# Fitting a minibinder to an HPt domain

How can a binder cover an oily patch that has negative charges along its rim? Burying nonpolar surface is favorable, but pulling water away from a carboxylate is costly unless a polar partner takes its place. This is the problem posed by a site on an HPt domain-containing protein from Pseudomonadota.

Target sequence: MNKNDNKTTTTIPTYKVGVDATFLHGIIDGDKQFEKELLNIFCENAHRNMVRMQECINNNDNNGWYMATHAFKGASASIGAFDLAKALEKAQKRQDATAEEKKAMLQEIRDEFRYVLDFINEELLGMS

Starting binder, a helical design of 70 residues: DEEEEEKRNARVLRMIDRLYRKLRKRLLENGKSVREVDEEFREAIYDLYEHGEDPDDALTRFIFLYARYR

Folding the sequences together gives this model.
């Protein structure tokens, strides 16, 4: 694979901000301890639901897939992770999709979660 | 394990309570009714203790309620 001579004049990773900070901070109202706990709770929720989604693929559990994506979407939107929530909404509407299609959707969701996690780690780092 | 789950539920409940108190205070300061917020809080507590609702779903509902009245 060619190492990147990409035209954007920067390194390869296209960093995008996974969380709308204006939305999140509007809920926080300057309560940094609440923000820290909220973001930690969200990460726990996200990991649990991604595990559930993989299990639902393995077990062909369409209803479980719907329930897990619904919960994860709500949690994502509640912290301003709107791109992740959109990917989860798409997956939720495809609860009857094939295992291969769900595998691809789950990978997309994991990729979106990476951007969210990068934001969260920077945010928590800035609090210490 | 059940003990760790209870500890996490308590963390989430404290967050819901904190949001509730902040929202209620804001509504009162703005001369607005707190009836809906009080009812939502009572229902969330009931659902968590009696129906086994996922506490993260209840927290999500309260965050959106908070955002709506912000």
């Amino acid at each position: 694979m060619n190492k990147n001579d990409n035209k954007t004049t920067t390194t390869i990773p296209t960093y995008k901000v996974g969380v709308d900070a204006t939305f999140l901070h509007g809920i926080i109202d300057g309560d940094k301890q609440f923000e820290k706990e909220l973001l930690n709770i969200f990460c726990e929720n996200a990991h649990r639901n991604m595990v559930r989604m993989q299990e639902c693929i393995n077990n062909n559990d369409n209803n479980g897939w719907y329930m897990a994506t619904h919960a994860f979407k709500g949690a994502s939107a509640s912290i301003g992770a709107f791109d992740l929530a959109k990917a989860l909404e798409k997956a939720q509407k495809r609860q009857d999709a094939t295992a291969e299609e769900k595998k691809a959707m789950l990978q997309e969701i994991r990729d979106e979660f990476r951007y969210v996690l990068d934001f969260i780690n920077e945010e928590l780092l800035g609090m210490s | 394990d059940e003990e760790e789950e209870e500890k996490r539920n308590a963390r989430v409940l404290r967050m819901i309570d904190r949001l509730y108190r902040k929202l209620r205070k804001r509504l009162l300061e703005n001369g607005k009714s707190v009836r809906e917020v009080d009812e939502e809080f009572r229902e969330a507590i009931y659902d968590l203790y009696e129906h086994g609702e996922d506490p993260d779903d209840a927290l999500t509902r309260f965050i959106f309620l908070y955002a709506r009245y912000r």

All structures and binding changes here are computed by a predictive model, not measured. Each variant makes replacements in the binder and is compared with the running best, initially the starting design.

## Variant 1: R18Y

Would you expect R18Y, in helix 1, to destabilise the complex?

Result: No, predicted stability stays about the same, and the starting design is kept. Binder Arg18 forms a salt bridge with target Asp31 and rests on target Phe34. Tyrosine hydrogen-bonds to Asp31 and lies against both residues, so a positive charge seems optional here.

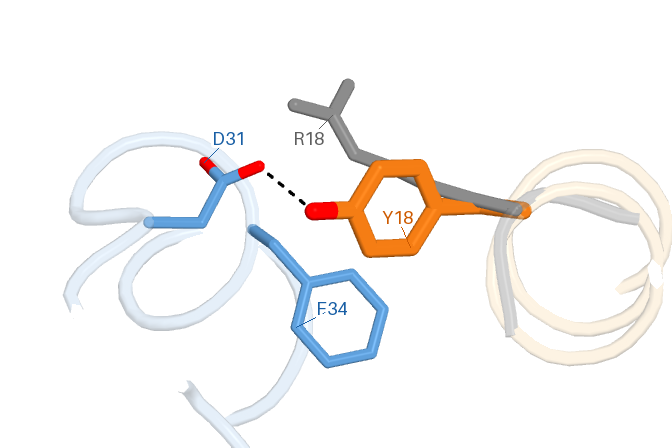
R18Y beside target Asp31 and Phe34, with the old side chain gray, the new one orange and target residues blue. In every panel, a dashed line is a polar contact in that particular model; the discussion ignores those that don't recur across predictions.

## Variant 2: D56N

True or false: D56N, in helix 3, would favor binding.

Result: False; it is predicted to disfavor binding. Asparagine keeps the aspartate's hydrogen bond to target Asn45 but no longer packs against it. Binder Arg8 also loses its hold on target Ile41 and Glu44, so the acid may help position that arginine.

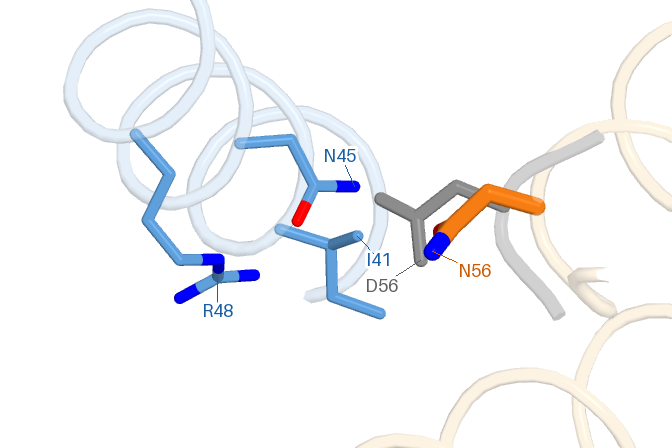
D56N with target Ile41, Asn45 and Arg48.

## Variant 3: R8W

Does the binder bind better with R8W, in helix 1?

Result: No, far worse in the model. Binder Arg8, despite the like charge of target Arg48 nearby, pairs with target Glu44, touches Ile41 and hydrogen-bonds to its backbone. Tryptophan spreads over this area without either polar link, while binder Val12 and Ile63 lose nonpolar contacts. Bulk appears to be a poor substitute for those links.

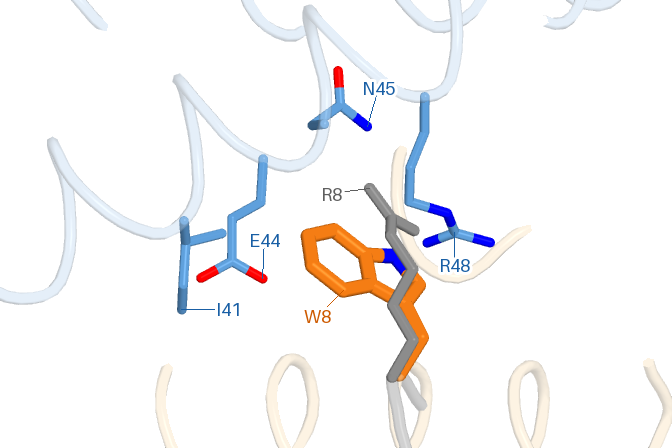
R8W with target Ile41, Glu44, Asn45 and Arg48, the old binder laid onto the new pose.

## Variant 4: R11E, L19M and D57E

Are R11E and L19M in helix 1, with D57E in helix 3, likely to strengthen binding?

Result: No, they probably weaken it greatly. Binder Arg11 bridges target Glu37 and Glu44, whereas glutamate gives up both and puts a like charge near Glu44. Binder Met19 keeps leucine's contact with target Phe34, and binder Glu57 settles more firmly on target Ala71. Charge reversal is the natural suspect, though it is not tested alone.

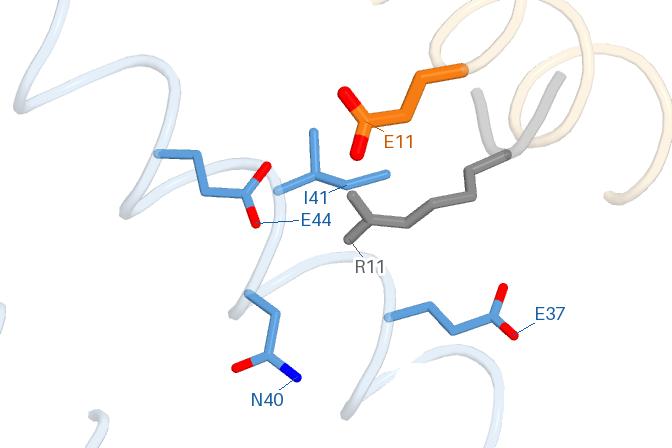
R11E with target Glu37, Asn40, Ile41 and Glu44.

## Variant 5: V12Q

How would you describe the impact of V12Q, in helix 1, on binding?

Result: Negative, most likely. Both side chains touch target Ile41, but with glutamine, binder Arg8 lets go of target Ile41 and Glu44. A longer, polar residue may suit this greasy spot poorly and unsettle its neighbor.

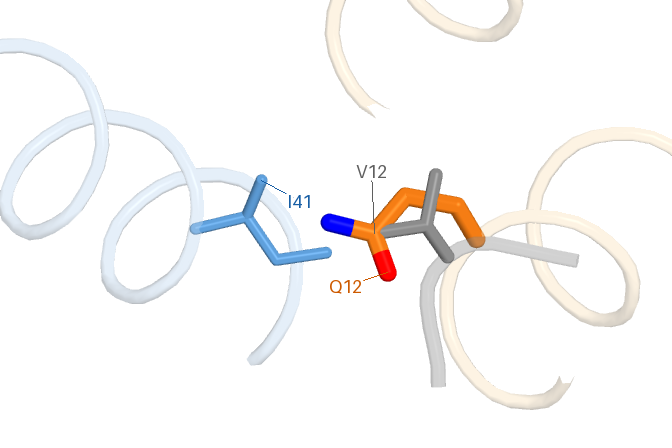
V12Q against target Ile41.

## Variant 6: R18Y, K22R and R35E

Is the variant with R18Y and K22R in helix 1 and R35E in helix 2 better, worse or tied?

Result: A predicted tie. Binder Tyr18 again hydrogen-bonds to target Asp31. Binder Arg22 gives up lysine's salt bridge to Asp31 but binds the backbone of target Ile27 as well as Ile28, perhaps an even trade. Binder position 35 has no lasting target contact in either form.

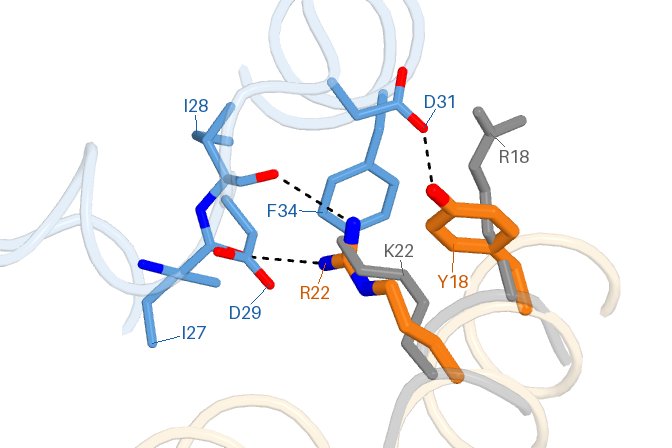
K22R and R18Y with target Ile27, Ile28, Asp29, Asp31 and Phe34.

## Variant 7: A67V

Would you expect A67V, in helix 3, to destabilise the complex?

Result: No, stability likely stays the same. Valine reaches target Phe23 and Ile27, which alanine does not, while binder Arg8 stops packing on target Ile41. An added nonpolar contact need not bring a predicted gain.

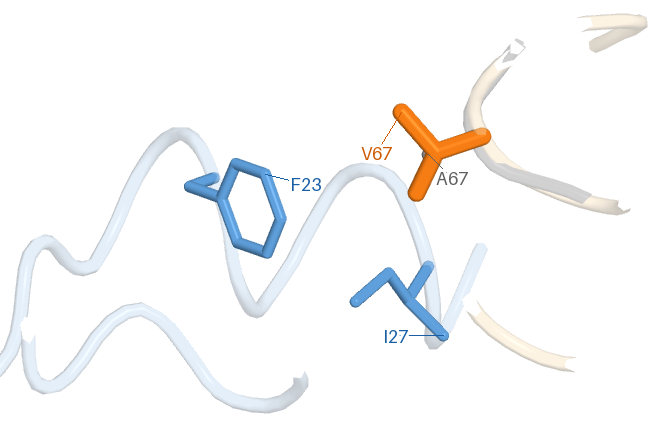
A67V with target Phe23 and Ile27.

## Variant 8: R26K

True or false: R26K, in helix 1, would favor binding.

Result: False; predicted binding is essentially unaffected. Binder Arg26 pairs with Asp29 in a target loop, and the shorter lysine finds no stable partner. That salt bridge seems to be worth little, perhaps because water competes for it.

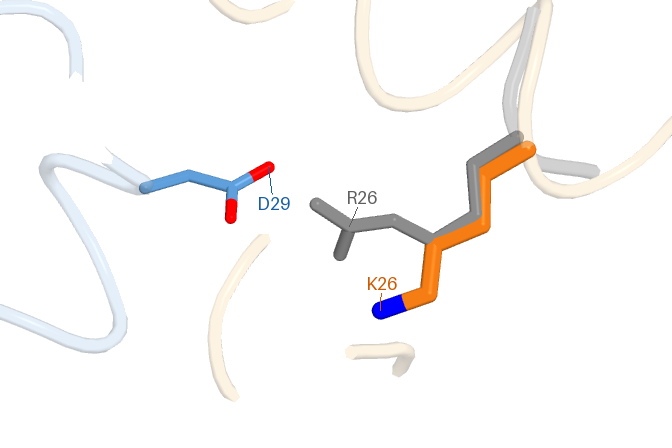
R26K near target Asp29.

## Variant 9: T60L

Does the binder bind better with T60L, in helix 3?

Result: No, predicted binding is much worse. Binder Thr60 sits on target Gly74, where the lack of a side chain lets a helix come close. Leucine also reaches target Ala77 and Ser78, but binder Arg8 loses target Ile41 and Glu44. The larger residue may wedge the binder out of position.

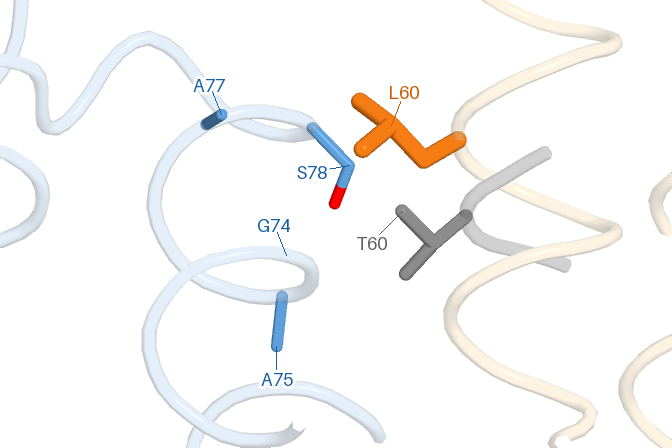
T60L with target Gly74, Ala75, Ala77 and Ser78.

## Variant 10: F64T

Is F64T, in helix 3, likely to strengthen binding?

Result: No, it probably weakens it. The ring of binder Phe64 covers target Ala77 and Ser78, while threonine makes no steady contact. These small target residues seem to need a large partner to reach them.

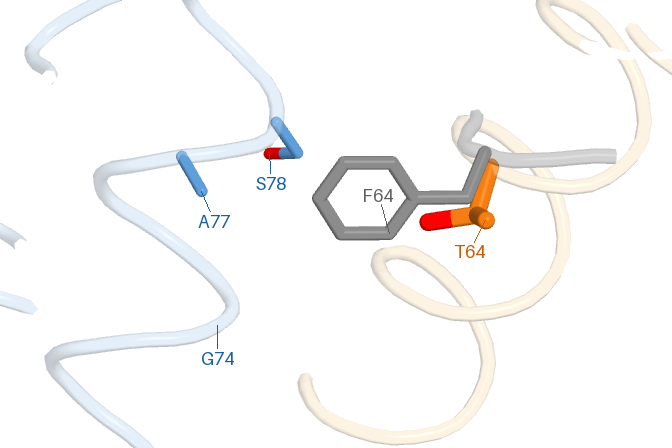
F64T with target Gly74, Ala77 and Ser78.

## Variant 11: R18K

What impact would R18K, in helix 1, have on binding?

Result: Negligible, most likely. Lysine preserves the salt bridge to target Asp31 and the contact with target Phe34. Like arginine and tyrosine, it offers a nonpolar body with a hydrogen-bonding tip, which may be all this position needs.

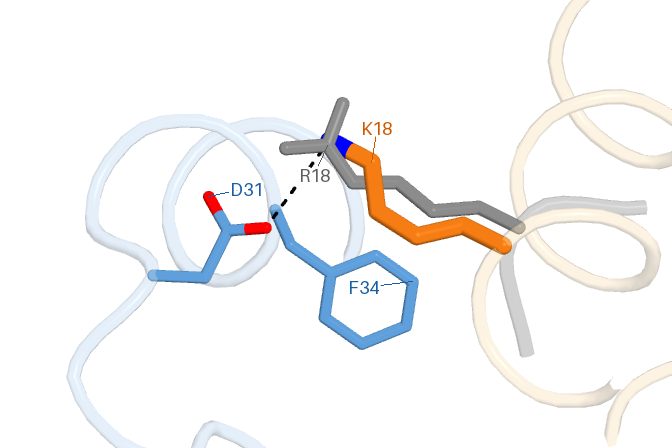
R18K with target Asp31 and Phe34.

## Variant 12: R8Q, D56H and F64Q

Tag the variant with R8Q in helix 1 and D56H and F64Q in helix 3: better, worse or tie?

Result: Worse, by prediction. Binder Gln8 hydrogen-bonds to target Glu44 but lacks the salt bridge and backbone link. Binder His56 trades a hydrogen bond to target Asn45 for one to target Arg48, and binder Gln64 leaves target Ala77 and Ser78 uncovered. Each position has already proved sensitive, so the blame cannot be assigned. The starting design remains the running best.

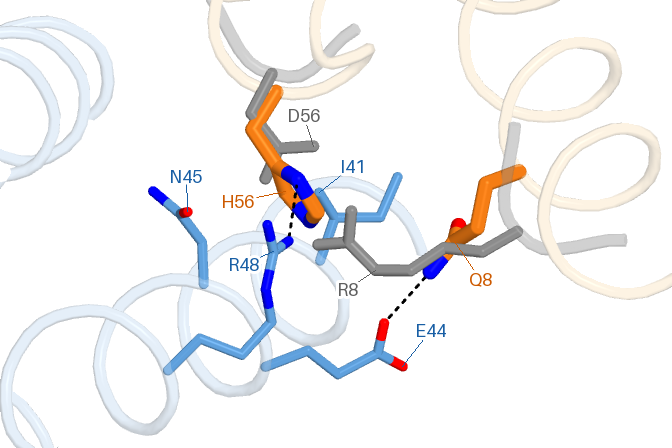
D56H and R8Q with target Ile41, Glu44, Asn45 and Arg48.

## Variant 13: M15A, R18Y and A67V

Would you expect M15A and R18Y in helix 1, with A67V in helix 3, to destabilise the complex?

Result: No, the complex is likely stabilised, and all three replacements enter the running best. Binder Met15 lies across target Phe34, Glu37, Leu38 and Ile41, whereas alanine only grazes Phe34 and Ile41. Binder Tyr18 and Val67 repeat their earlier contacts, and binder Lys22 now pairs with target Asp29.

Removing bulk may let the helices settle differently. However, although R18Y and A67V each tie alone, M15A is never isolated, so the credit belongs to the combination.

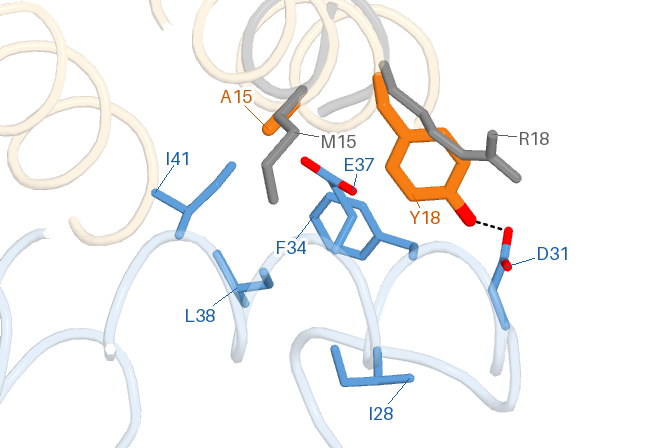
R18Y and M15A with target Ile28, Asp31, Phe34, Glu37, Leu38 and Ile41.

## Variant 14: R70Q

True or false: relative to the new running best, R70Q, at the binder's C-terminal end, would favor binding.

Result: False; modelled binding hardly changes, and the replacement is not kept. Arginine only brushes the target here, while glutamine hydrogen-bonds to the backbone of target Gly26. Binder Arg26 and Tyr66 lose their links to target Asp29, possibly cancelling any benefit.

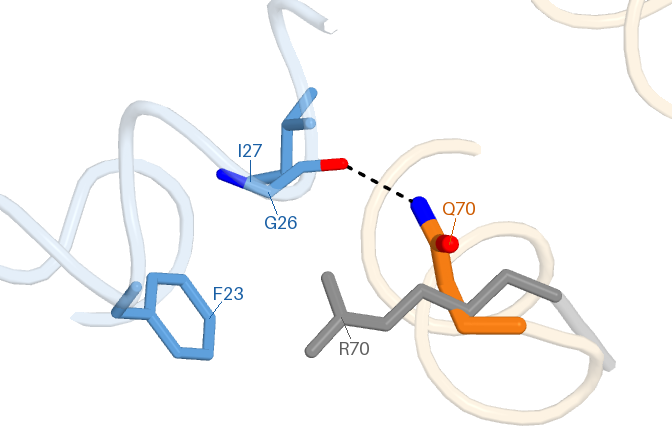
R70Q with target Phe23, Gly26 and Ile27.

## Variant 15: K22R

Does the binder bind better with K22R alone, in helix 1?

Result: No, about the same in the model, so lysine stays. Both residues pair with target Asp29 and bind the backbone of target Ile27. Arginine adds a backbone bond to target Ile28, while binder Tyr66 loses its bond to Asp29. Either base seems to serve.

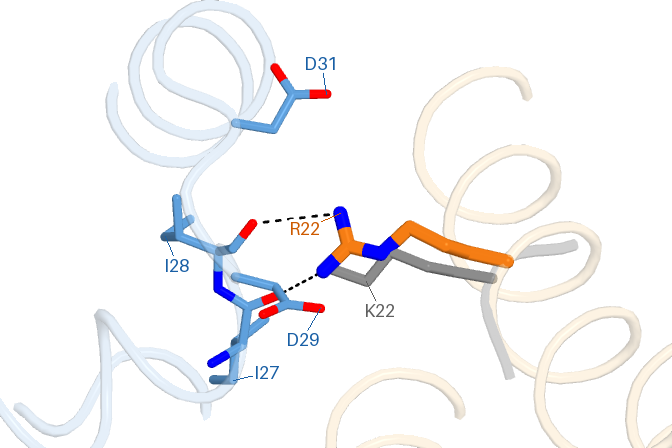
K22R with target Ile27, Ile28, Asp29 and Asp31.

## Variant 16: D57N, I63T and Y66G

Are D57N, I63T and Y66G, all in helix 3, likely to strengthen binding?

Result: No, they probably weaken it. Binder position 57 still only skims target Ala71, and binder Thr63 keeps isoleucine's contact with target Ser78 while also touching Ile27. Glycine erases binder Tyr66's packing on target Ile27 and its hydrogen bond to Asp29, and tends to loosen helices. It is a plausible but unproven cause.

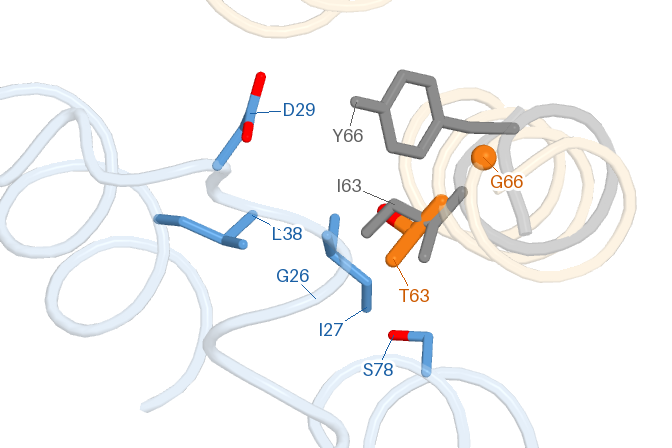
I63T and Y66G with target Gly26, Ile27, Asp29, Leu38 and Ser78.

## Variant 17: R8F, R11F and R70H

How would R8F and R11F in helix 1, with R70H at the C-terminal end, affect binding?

Result: Very negatively, most likely. The model cannot place this binder with confidence, so its contacts are unknown. Phenylalanines cannot reproduce the salt bridges from binder Arg8 and Arg11 to target Glu44, or from Arg11 to Glu37. That loss probably outweighs the change at lightly engaged binder position 70, though the effects are not separated.

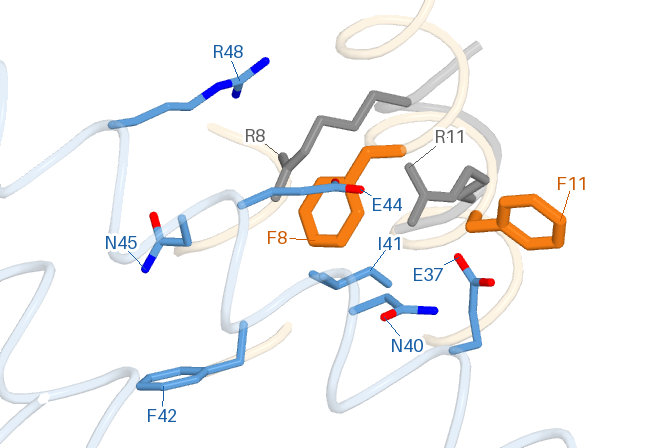
R11F and R8F near target Glu37, Ile41, Glu44 and Arg48, the variant laid onto the earlier design's pose.

## Variant 18: L48V

Tag the variant with L48V, in helix 2: better, worse or tie?

Result: Better, as predicted by the model, and it becomes the running best. Neither leucine nor valine holds a contact with the target. Binder Asp56 regains the hydrogen bond to target Asn45 that lapsed in variant 13, while binder Arg11 stops packing on target Glu37. A shift within the binder is possible, but the contacts do not explain the gain.

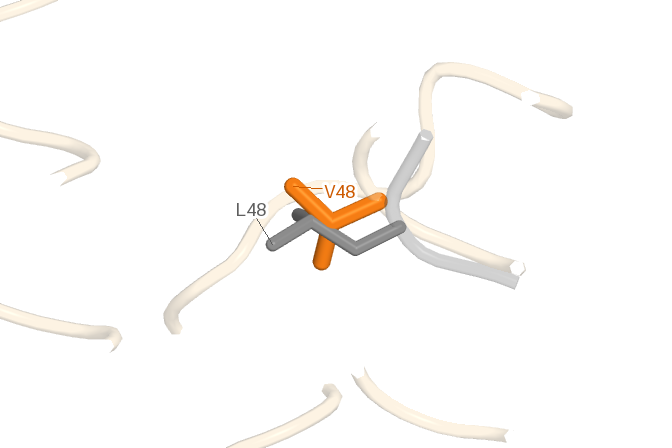
L48V, with no target residue close enough to be drawn.

## What this target wants from a binder

The overall best design carries M15A, R18Y, L48V and A67V. It has a confidently modelled interface and is predicted to bind better than the start.

Final sequence: DEEEEEKRNARVLRAIDYLYRKLRKRLLENGKSVREVDEEFREAIYDVYEHGEDPDDALTRFIFLYVRYR

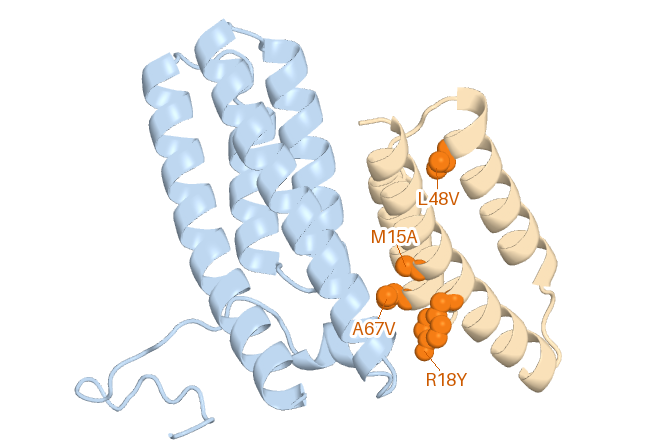
The final complex, with the target pale blue, the binder pale orange and the side chains that differ from the start as orange spheres.

Helices 1 and 3 of the binder carry the interface. On helix 1, the predictions favor arginines at positions 8 and 11 facing the target's Glu37 and Glu44, with compact, nonpolar Val12 on target Ile41. Binder position 18 accepts tyrosine, arginine or lysine between target Asp31 and Phe34, and position 22 accepts either base. Alanine at 15 is favored in the company of Tyr18 and Val67.

On helix 3, they favor aspartate at 56 beside target Asn45, a small residue at 60 over target Gly74, and a large ring at 64 across target Ala77 and Ser78. Binder Ile63, Tyr66 and Val67 gather around target Ile27, though their separate value is less certain. Away from the interface, valine is preferred to leucine at binder position 48.

The predictions argue against swapping the glutamate-facing arginines for aromatic or acidic residues, neutralising position 56, enlarging 60 or stripping the rings from helix 3. Extra contact is no guarantee of better predicted binding, especially when it comes at the cost of binder Arg8's polar links.